A minibinder series against ribosomal protein uL22

The starting design was an 81-residue minibinder with three helices, modelled against large ribosomal subunit protein uL22 from Desulfurellales. All structures and outcomes described here were computed, and none was measured in an experiment.

Target sequence: MEARAFLRSAKISPIKVREVISLVKGKSVDEALVLLKYSNRKASFILKKLLESAVANALEQGMDVDSFKVKNVTADDGIRMKRYRARAMGRAGRIIKRTSNITVIIGK

Starting design: PEYYSDELLDRVEDRAVYYVMDQVEARQAREGRYILASLSFQELYDMFYPIFRRVFLEEVGVAPSDEYLDEFTRELLEQLQ

Backbone model:
């Protein structure tokens, strides 16, 4: 019995997401959420939100999540995307950044 | 021209995430459930915008324009959906 959540084209490189994956993979859901809180990184915010979405999906499907663990987290290369960066006089500059397609799977 | 470095902007985002997580945790404690995934775009905007202003001021010594802060905040939140 599993539930999942998916985020397409997250504005963060797969390398940065993978640095956070090791903190949470195999942990209980509650423990993983605590670990993500203390990580202080944009990747941790994104992953915490996505993990909470996976929990919400499980609850909507009538699952008992008390014993659930983070079974898998993957970060695959997404499309490259223009990103705003500040330039002089308040104008935004655009640069090309890698994105990630992130999947979280929770279950027993 | 005066451009913020990628390193500065990444640090601003990381610091803002720290402060927003602290606010989210306080609300989560009062409500007794995980709430981050349920926060609307506007709720997250209202948390991040003033924090970005503060963090830019602390890191650079001057806050960016309101237009820049609005664009910077919206761009971050679009990636968090």
């Amino acid at each position: 019995m599993e539930a999942r959540a998916f985020l397409r084209s997250a504005k963060i490189s797969p390398i940065k997401v993978r640095e956070v994956i090791s903190l949470v993979k195999g942990k209980s859901v509650d423990e993983a959420l605590v670990l993500l809180k203390y990580s202080n990184r944009k990747a941790s915010f994104i992953l915490k939100k996505l993990l909470e979405s996976a929990v919400a999906n499980a609850l909507e499907q009538g699952m008992d999540v008390d014993s659930f663990k983070v079974k898998n987290v993957t970060a695959d290369d997404g499309i490259r995307m223009k990103r705003y960066r500040a330039r002089a006089m308040g104008r935004a500059g655009r640069i090309i950044k890698r994105t990630s397609n992130i999947t979280v799977i929770i279950g027993k | 021209p005066e451009y913020y470095s990628d390193e500065l902007l990444d640090r601003v985002e990381d610091r803002a995430v720290y402060y927003v997580m602290d606010q989210v945790e306080a609300r989560q404690a009062r409500e007794g459930r995980y709430i981050l995934a349920s926060l609307s775009f506007q709720e997250l905007y209202d948390m991040f915008y003033p924090i970005f202003r503060r963090v830019f001021l602390e890191e650079v010594g001057v806050a960016p324009s309101d237009e820049y802060l609005d664009e910077f905040t919206r761009e971050l939140l679009e990636q968090l959906q």

The binder lay across a surface rich in lysine and arginine. Along its first helix, D6, D10, E13 and E25 formed salt bridges with the target. Binder V17, M21, L36, F48 and L80 gathered around F45 on a target helix. In the loop after the first helix, binder Y34 hydrogen-bonded to target D30, while the backbone of binder L36 and A37 bonded to target E52. Each step made one substitution in the template, meaning the best design up to that point.

Step 1 was Y3H, in the binder's N-terminal loop, where the tyrosine rested against target R87. Computed binding stayed about level, and the template was kept. The histidine variant could not be placed reliably, so its contacts offered no explanation.

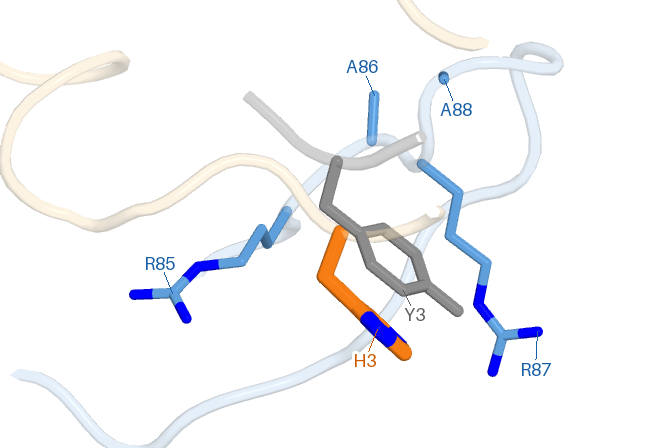
Y3H near target R85, A86, R87 and A88, with the old side chain in gray, the new one in orange and target residues in blue. In every panel, a dashed line is a polar contact in that particular model; the text goes by what most predictions agree on, which may be fewer bonds.

In step 2, E13V replaced a first-helix glutamate that formed salt bridges with target K42 and R83. The substitution was predicted to diminish binding and was dropped. No dependable pose emerged, but a short, uncharged valine cannot pair with basic side chains, and that was the likely cost.

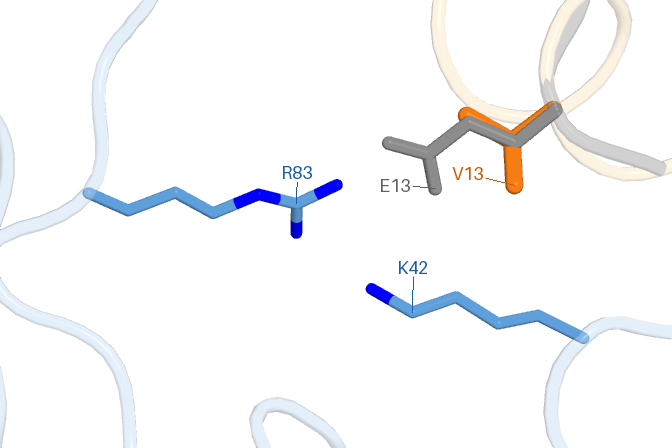
E13V laid onto the earlier design's pose, beside target K42 and R83.

Step 3, E75D, shortened an acid on the third helix that only grazed target R83 and Y84. The prediction was essentially unchanged, and E75 stayed. The aspartate lay against target R83 and made a salt bridge with it. A shorter acid therefore seemed to be tolerated, although the new pairing brought no evident advantage.

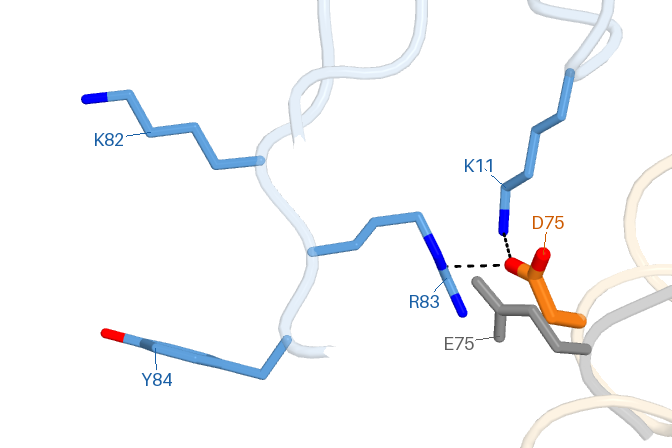
E75D with target K11, K82, R83 and Y84.

Step 4 introduced F48V on the second helix, where the binder's phenylalanine sat against target F45. Computed binding went down, so the template retained F48. The variant's placement was uncertain. Valine is hydrophobic but much smaller, and it probably could not replace the contact between two aromatic rings.

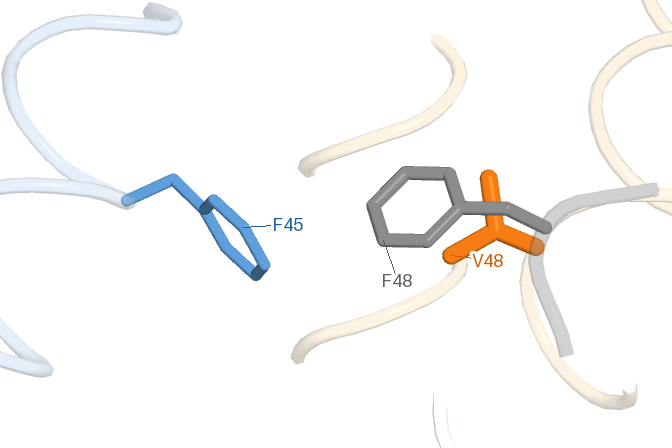
F48V beside target F45.

Step 5 made Q79S near the end of the third helix, where the glutamine leaned on target K11. Computed binding rose sharply, and this variant became the template. The serine kept that contact and added a hydrogen bond to the backbone of target K11. Elsewhere, binder V20 met target F45, binder L80 met target K49 and binder E75 paired with target K97, while binder D10 lost its salt bridge to target R85. A small side chain with a hydroxyl plausibly let the helix settle against the target loop and bond to its main chain.

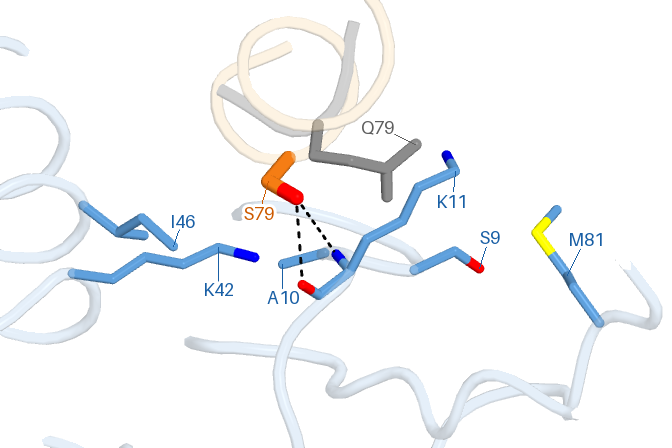
Q79S among target S9, A10, K11, K42, I46 and M81.

In step 6, L80F enlarged the neighbouring leucine, which touched target F45, I46 and K49 and bonded to K49 through its backbone. Predicted binding hardly moved, and the leucine was retained. The phenylalanine touched the same residues without the backbone bond. Binder L44 gained contact with target F45, and binder S79 bonded to target K42, while binder E13 lost its packing against that lysine. These gains and losses may have cancelled.

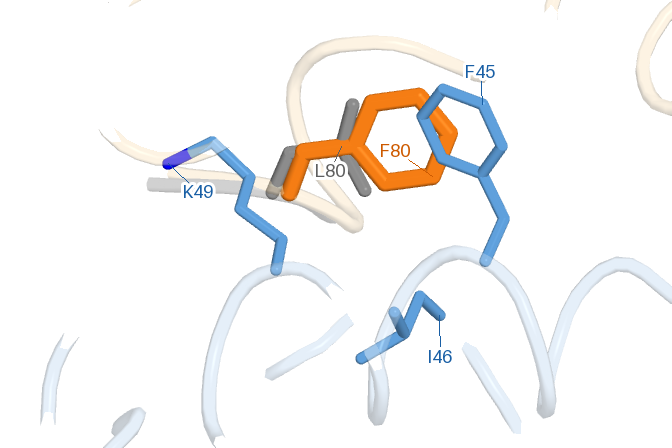
L80F with target F45, I46 and K49.

Step 7 was Y34Q, in the loop after the first helix. The tyrosine hydrogen-bonded to target D30 and lay against target L33 and E52. This substitution lowered computed binding and was not kept. The glutamine still touched L33 and E52, and both it and binder Q28 bonded to target K48, but the link to D30 was gone. The new bonds apparently did not make up for the reach and broad surface of the tyrosine.

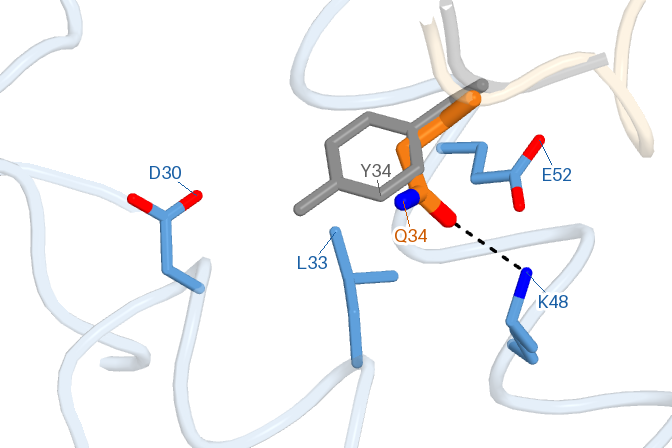
Y34Q with target D30, L33, K48 and E52.

Step 8, Y34N, replaced the same tyrosine, with its contacts to target D30, L33 and E52, by a shorter amide. Computed binding fell steeply, and Y34 again stayed. The asparagine touched only target E52, and the salt bridge from binder E75 to target K97 disappeared. The ordering of tyrosine, glutamine and asparagine suggested that this position needed enough length to cover target L33 and preferably to reach D30.

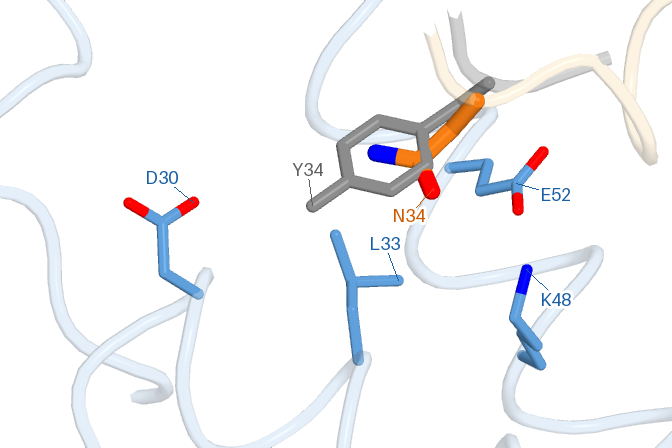
Y34N with target D30, L33, K48 and E52.

In step 9, E75Q neutralized the glutamate that, in the current template, paired with target K97. The change was predicted to weaken binding and was set aside. The glutamine rested on target R83, while binder D6 took up a salt bridge with K97 and binder Y3 touched target R85. Because aspartate had been tolerated, a reasonable inference was that glutamine gave up the charge without adding enough contact in return.

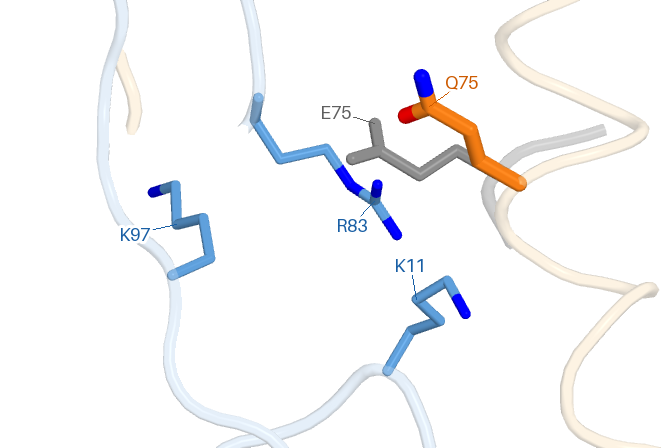
E75Q near target K11, R83 and K97.

Step 10 was S79W, at the serine that touched target K11 and bonded to its backbone. Computed binding declined, leaving S79 in place. The tryptophan lay against target A10 and K11 but made no such hydrogen bond, and binder E75 switched its salt bridge from target K97 to R83. Both glutamine and tryptophan had now fared worse than serine, which pointed to small size and the backbone bond as the useful features.

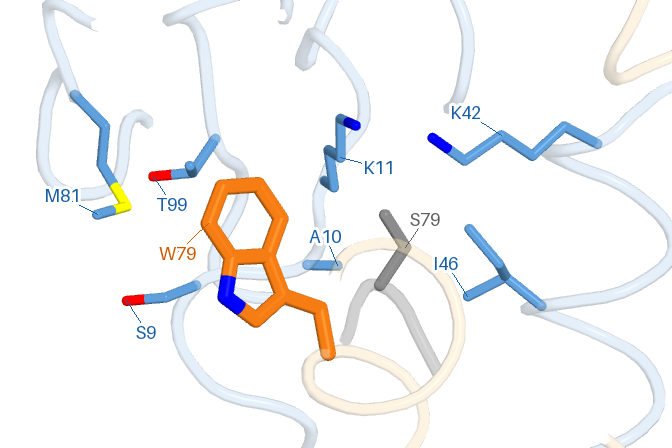
S79W among target S9, A10, K11, K42, I46, M81 and T99.

Step 11, F48M, put a flexible side chain in place of the binder ring that met target F45. Modelled binding was diminished, and the substitution was dropped. The methionine held no consistent contact with the target, and binder E25 lost its salt bridge to target K48. Taken with the valine result, this implied that hydrophobicity alone was insufficient and that the ring's size and flat shape mattered.

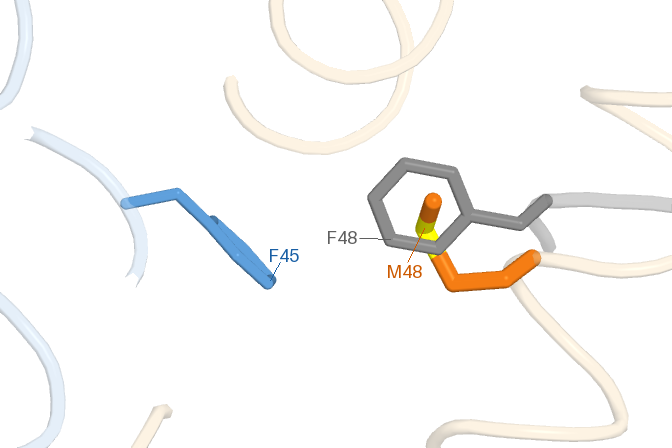
F48M beside target F45.

In step 12, L44E changed a second-helix leucine that only brushed target F45 and K49. It was predicted to boost binding, and E44 joined S79 in the template. The glutamate formed a salt bridge with target K49, although binder V20 lost contact with target F45 and binder L80 with K49. At this edge of the hydrophobic cluster, pairing with the lysine seemed to be worth more than a loosely placed leucine.

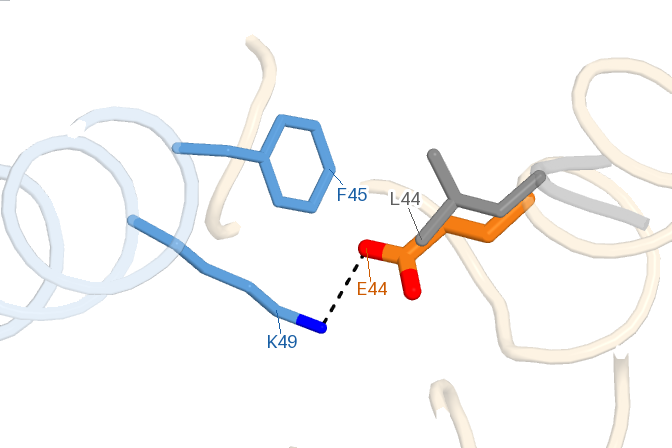
L44E with target F45 and K49.

Step 13 was D10E, which added a methylene group to a first-helix aspartate paired with target K16. Computed binding dropped far below that of the template, which kept D10. The variant had no trustworthy pose, so the cause could not be read from its contacts. With the charge unchanged, side-chain length or geometry was the likelier issue.

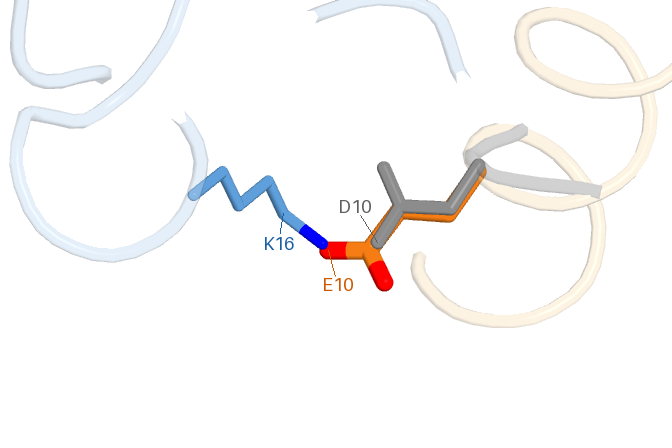
D10E laid onto the earlier design's pose, beside target K16.

Step 14 made E75W. In this template the glutamate lay against target R83 and formed a salt bridge with it. Predicted binding was about the same, and the substitution was not carried forward. The tryptophan spread across target K11, M81, R83 and K97, and binder L80 regained contact with target K49. Broad packing may have compensated for the missing charge in a way that glutamine could not, though the two were tried in different templates.

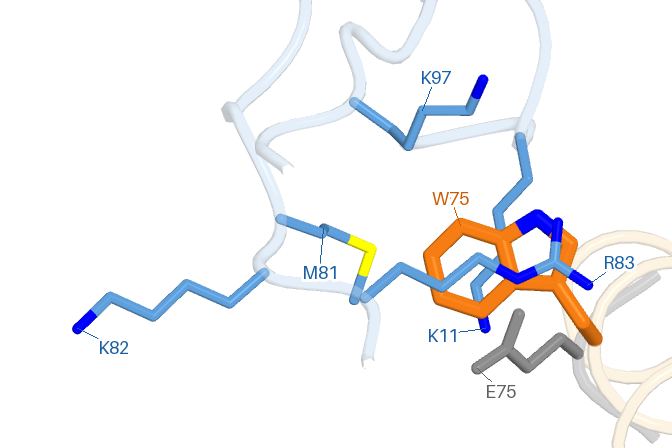
E75W among target K11, M81, K82, R83 and K97.

In step 15, L9E replaced a first-helix leucine that by then had only marginal contact with target R85. Computed binding went up, and the variant became the template. The glutamate made salt bridges with target R85 and K97. Binder E13 also paired with target K11 and binder E75 touched target M81, while binder L76 lost contact with target K42. An acid probably suited this position because it lay within reach of basic side chains on the target's strands.

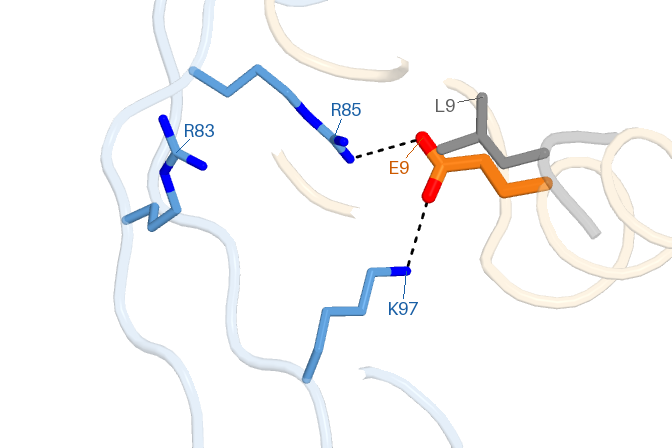
L9E near target R83, R85 and K97.

Step 16, D10A, removed the carboxylate from an aspartate that now only skimmed target K16. A large loss of binding was predicted, and D10 was retained. The alanine likewise made little contact with K16, but the binder shifted on the target. Binder D6 and E9 lost their salt bridges to target K97, and binder E13 lost its bridge to target K11. The aspartate's own slight contact did not explain so large an effect. Since glutamate had also fared badly, a short acid here may have helped position the first helix.

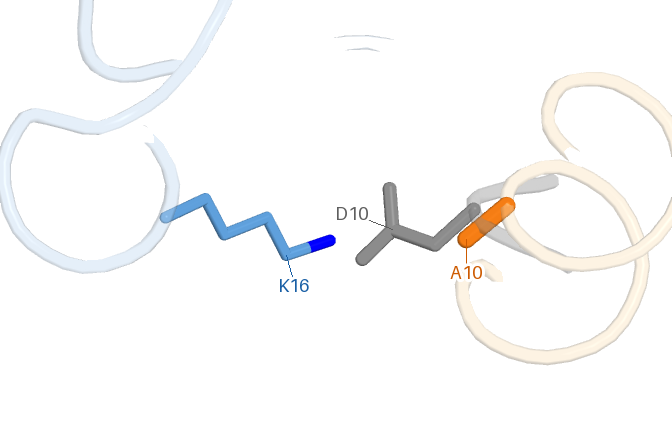
D10A beside target K16.

The best design overall was the template from step 15, carrying L9E/L44E/Q79S. Its computed binding was far above that of the starting design, and its interface was predicted with confidence.

Final design: PEYYSDELEDRVEDRAVYYVMDQVEARQAREGRYILASLSFQEEYDMFYPIFRRVFLEEVGVAPSDEYLDEFTRELLESLQ

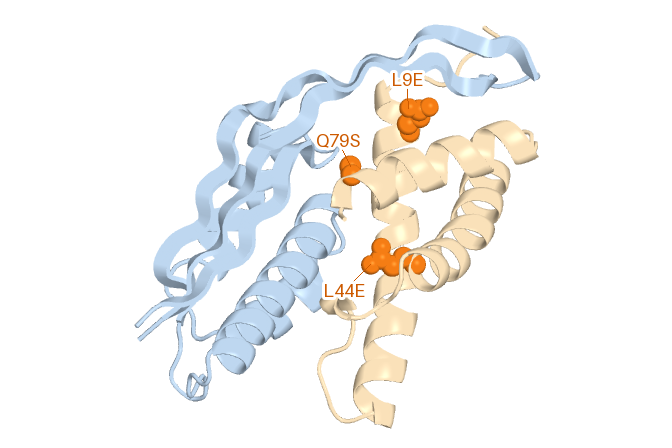
The whole final complex, with the target in pale blue, the binder in pale orange and the side chains of L9E/L44E/Q79S as orange spheres.

The predictions favored a binder that surrounded target F45 with hydrophobic side chains and met the nearby lysines and arginines with acids. Binder V17, M21, L36, F48 and L80 formed the hydrophobic centre. Position 48 did best as phenylalanine, whereas position 80 accepted either leucine or phenylalanine. Around that centre, the favored acids were binder E9 facing target R85 and K97, binder E13 facing target K11 and K42, and binder E44 facing target K49, together with aspartate specifically at position 10. Binder D6, D14 and E25 also formed salt bridges but were never varied. Position 75 accepted either acid or a broadly packing tryptophan. A tyrosine at binder position 34, reaching target D30, and a small serine at 79, bonding to the backbone of target K11, completed the preferred interface.

The predictions argued against valine or methionine at binder position 48, shorter amides at 34, larger side chains at 79, valine at 13 and glutamine at 75. They also argued against lengthening or trimming binder D10, even where its direct contact with the target looked slight.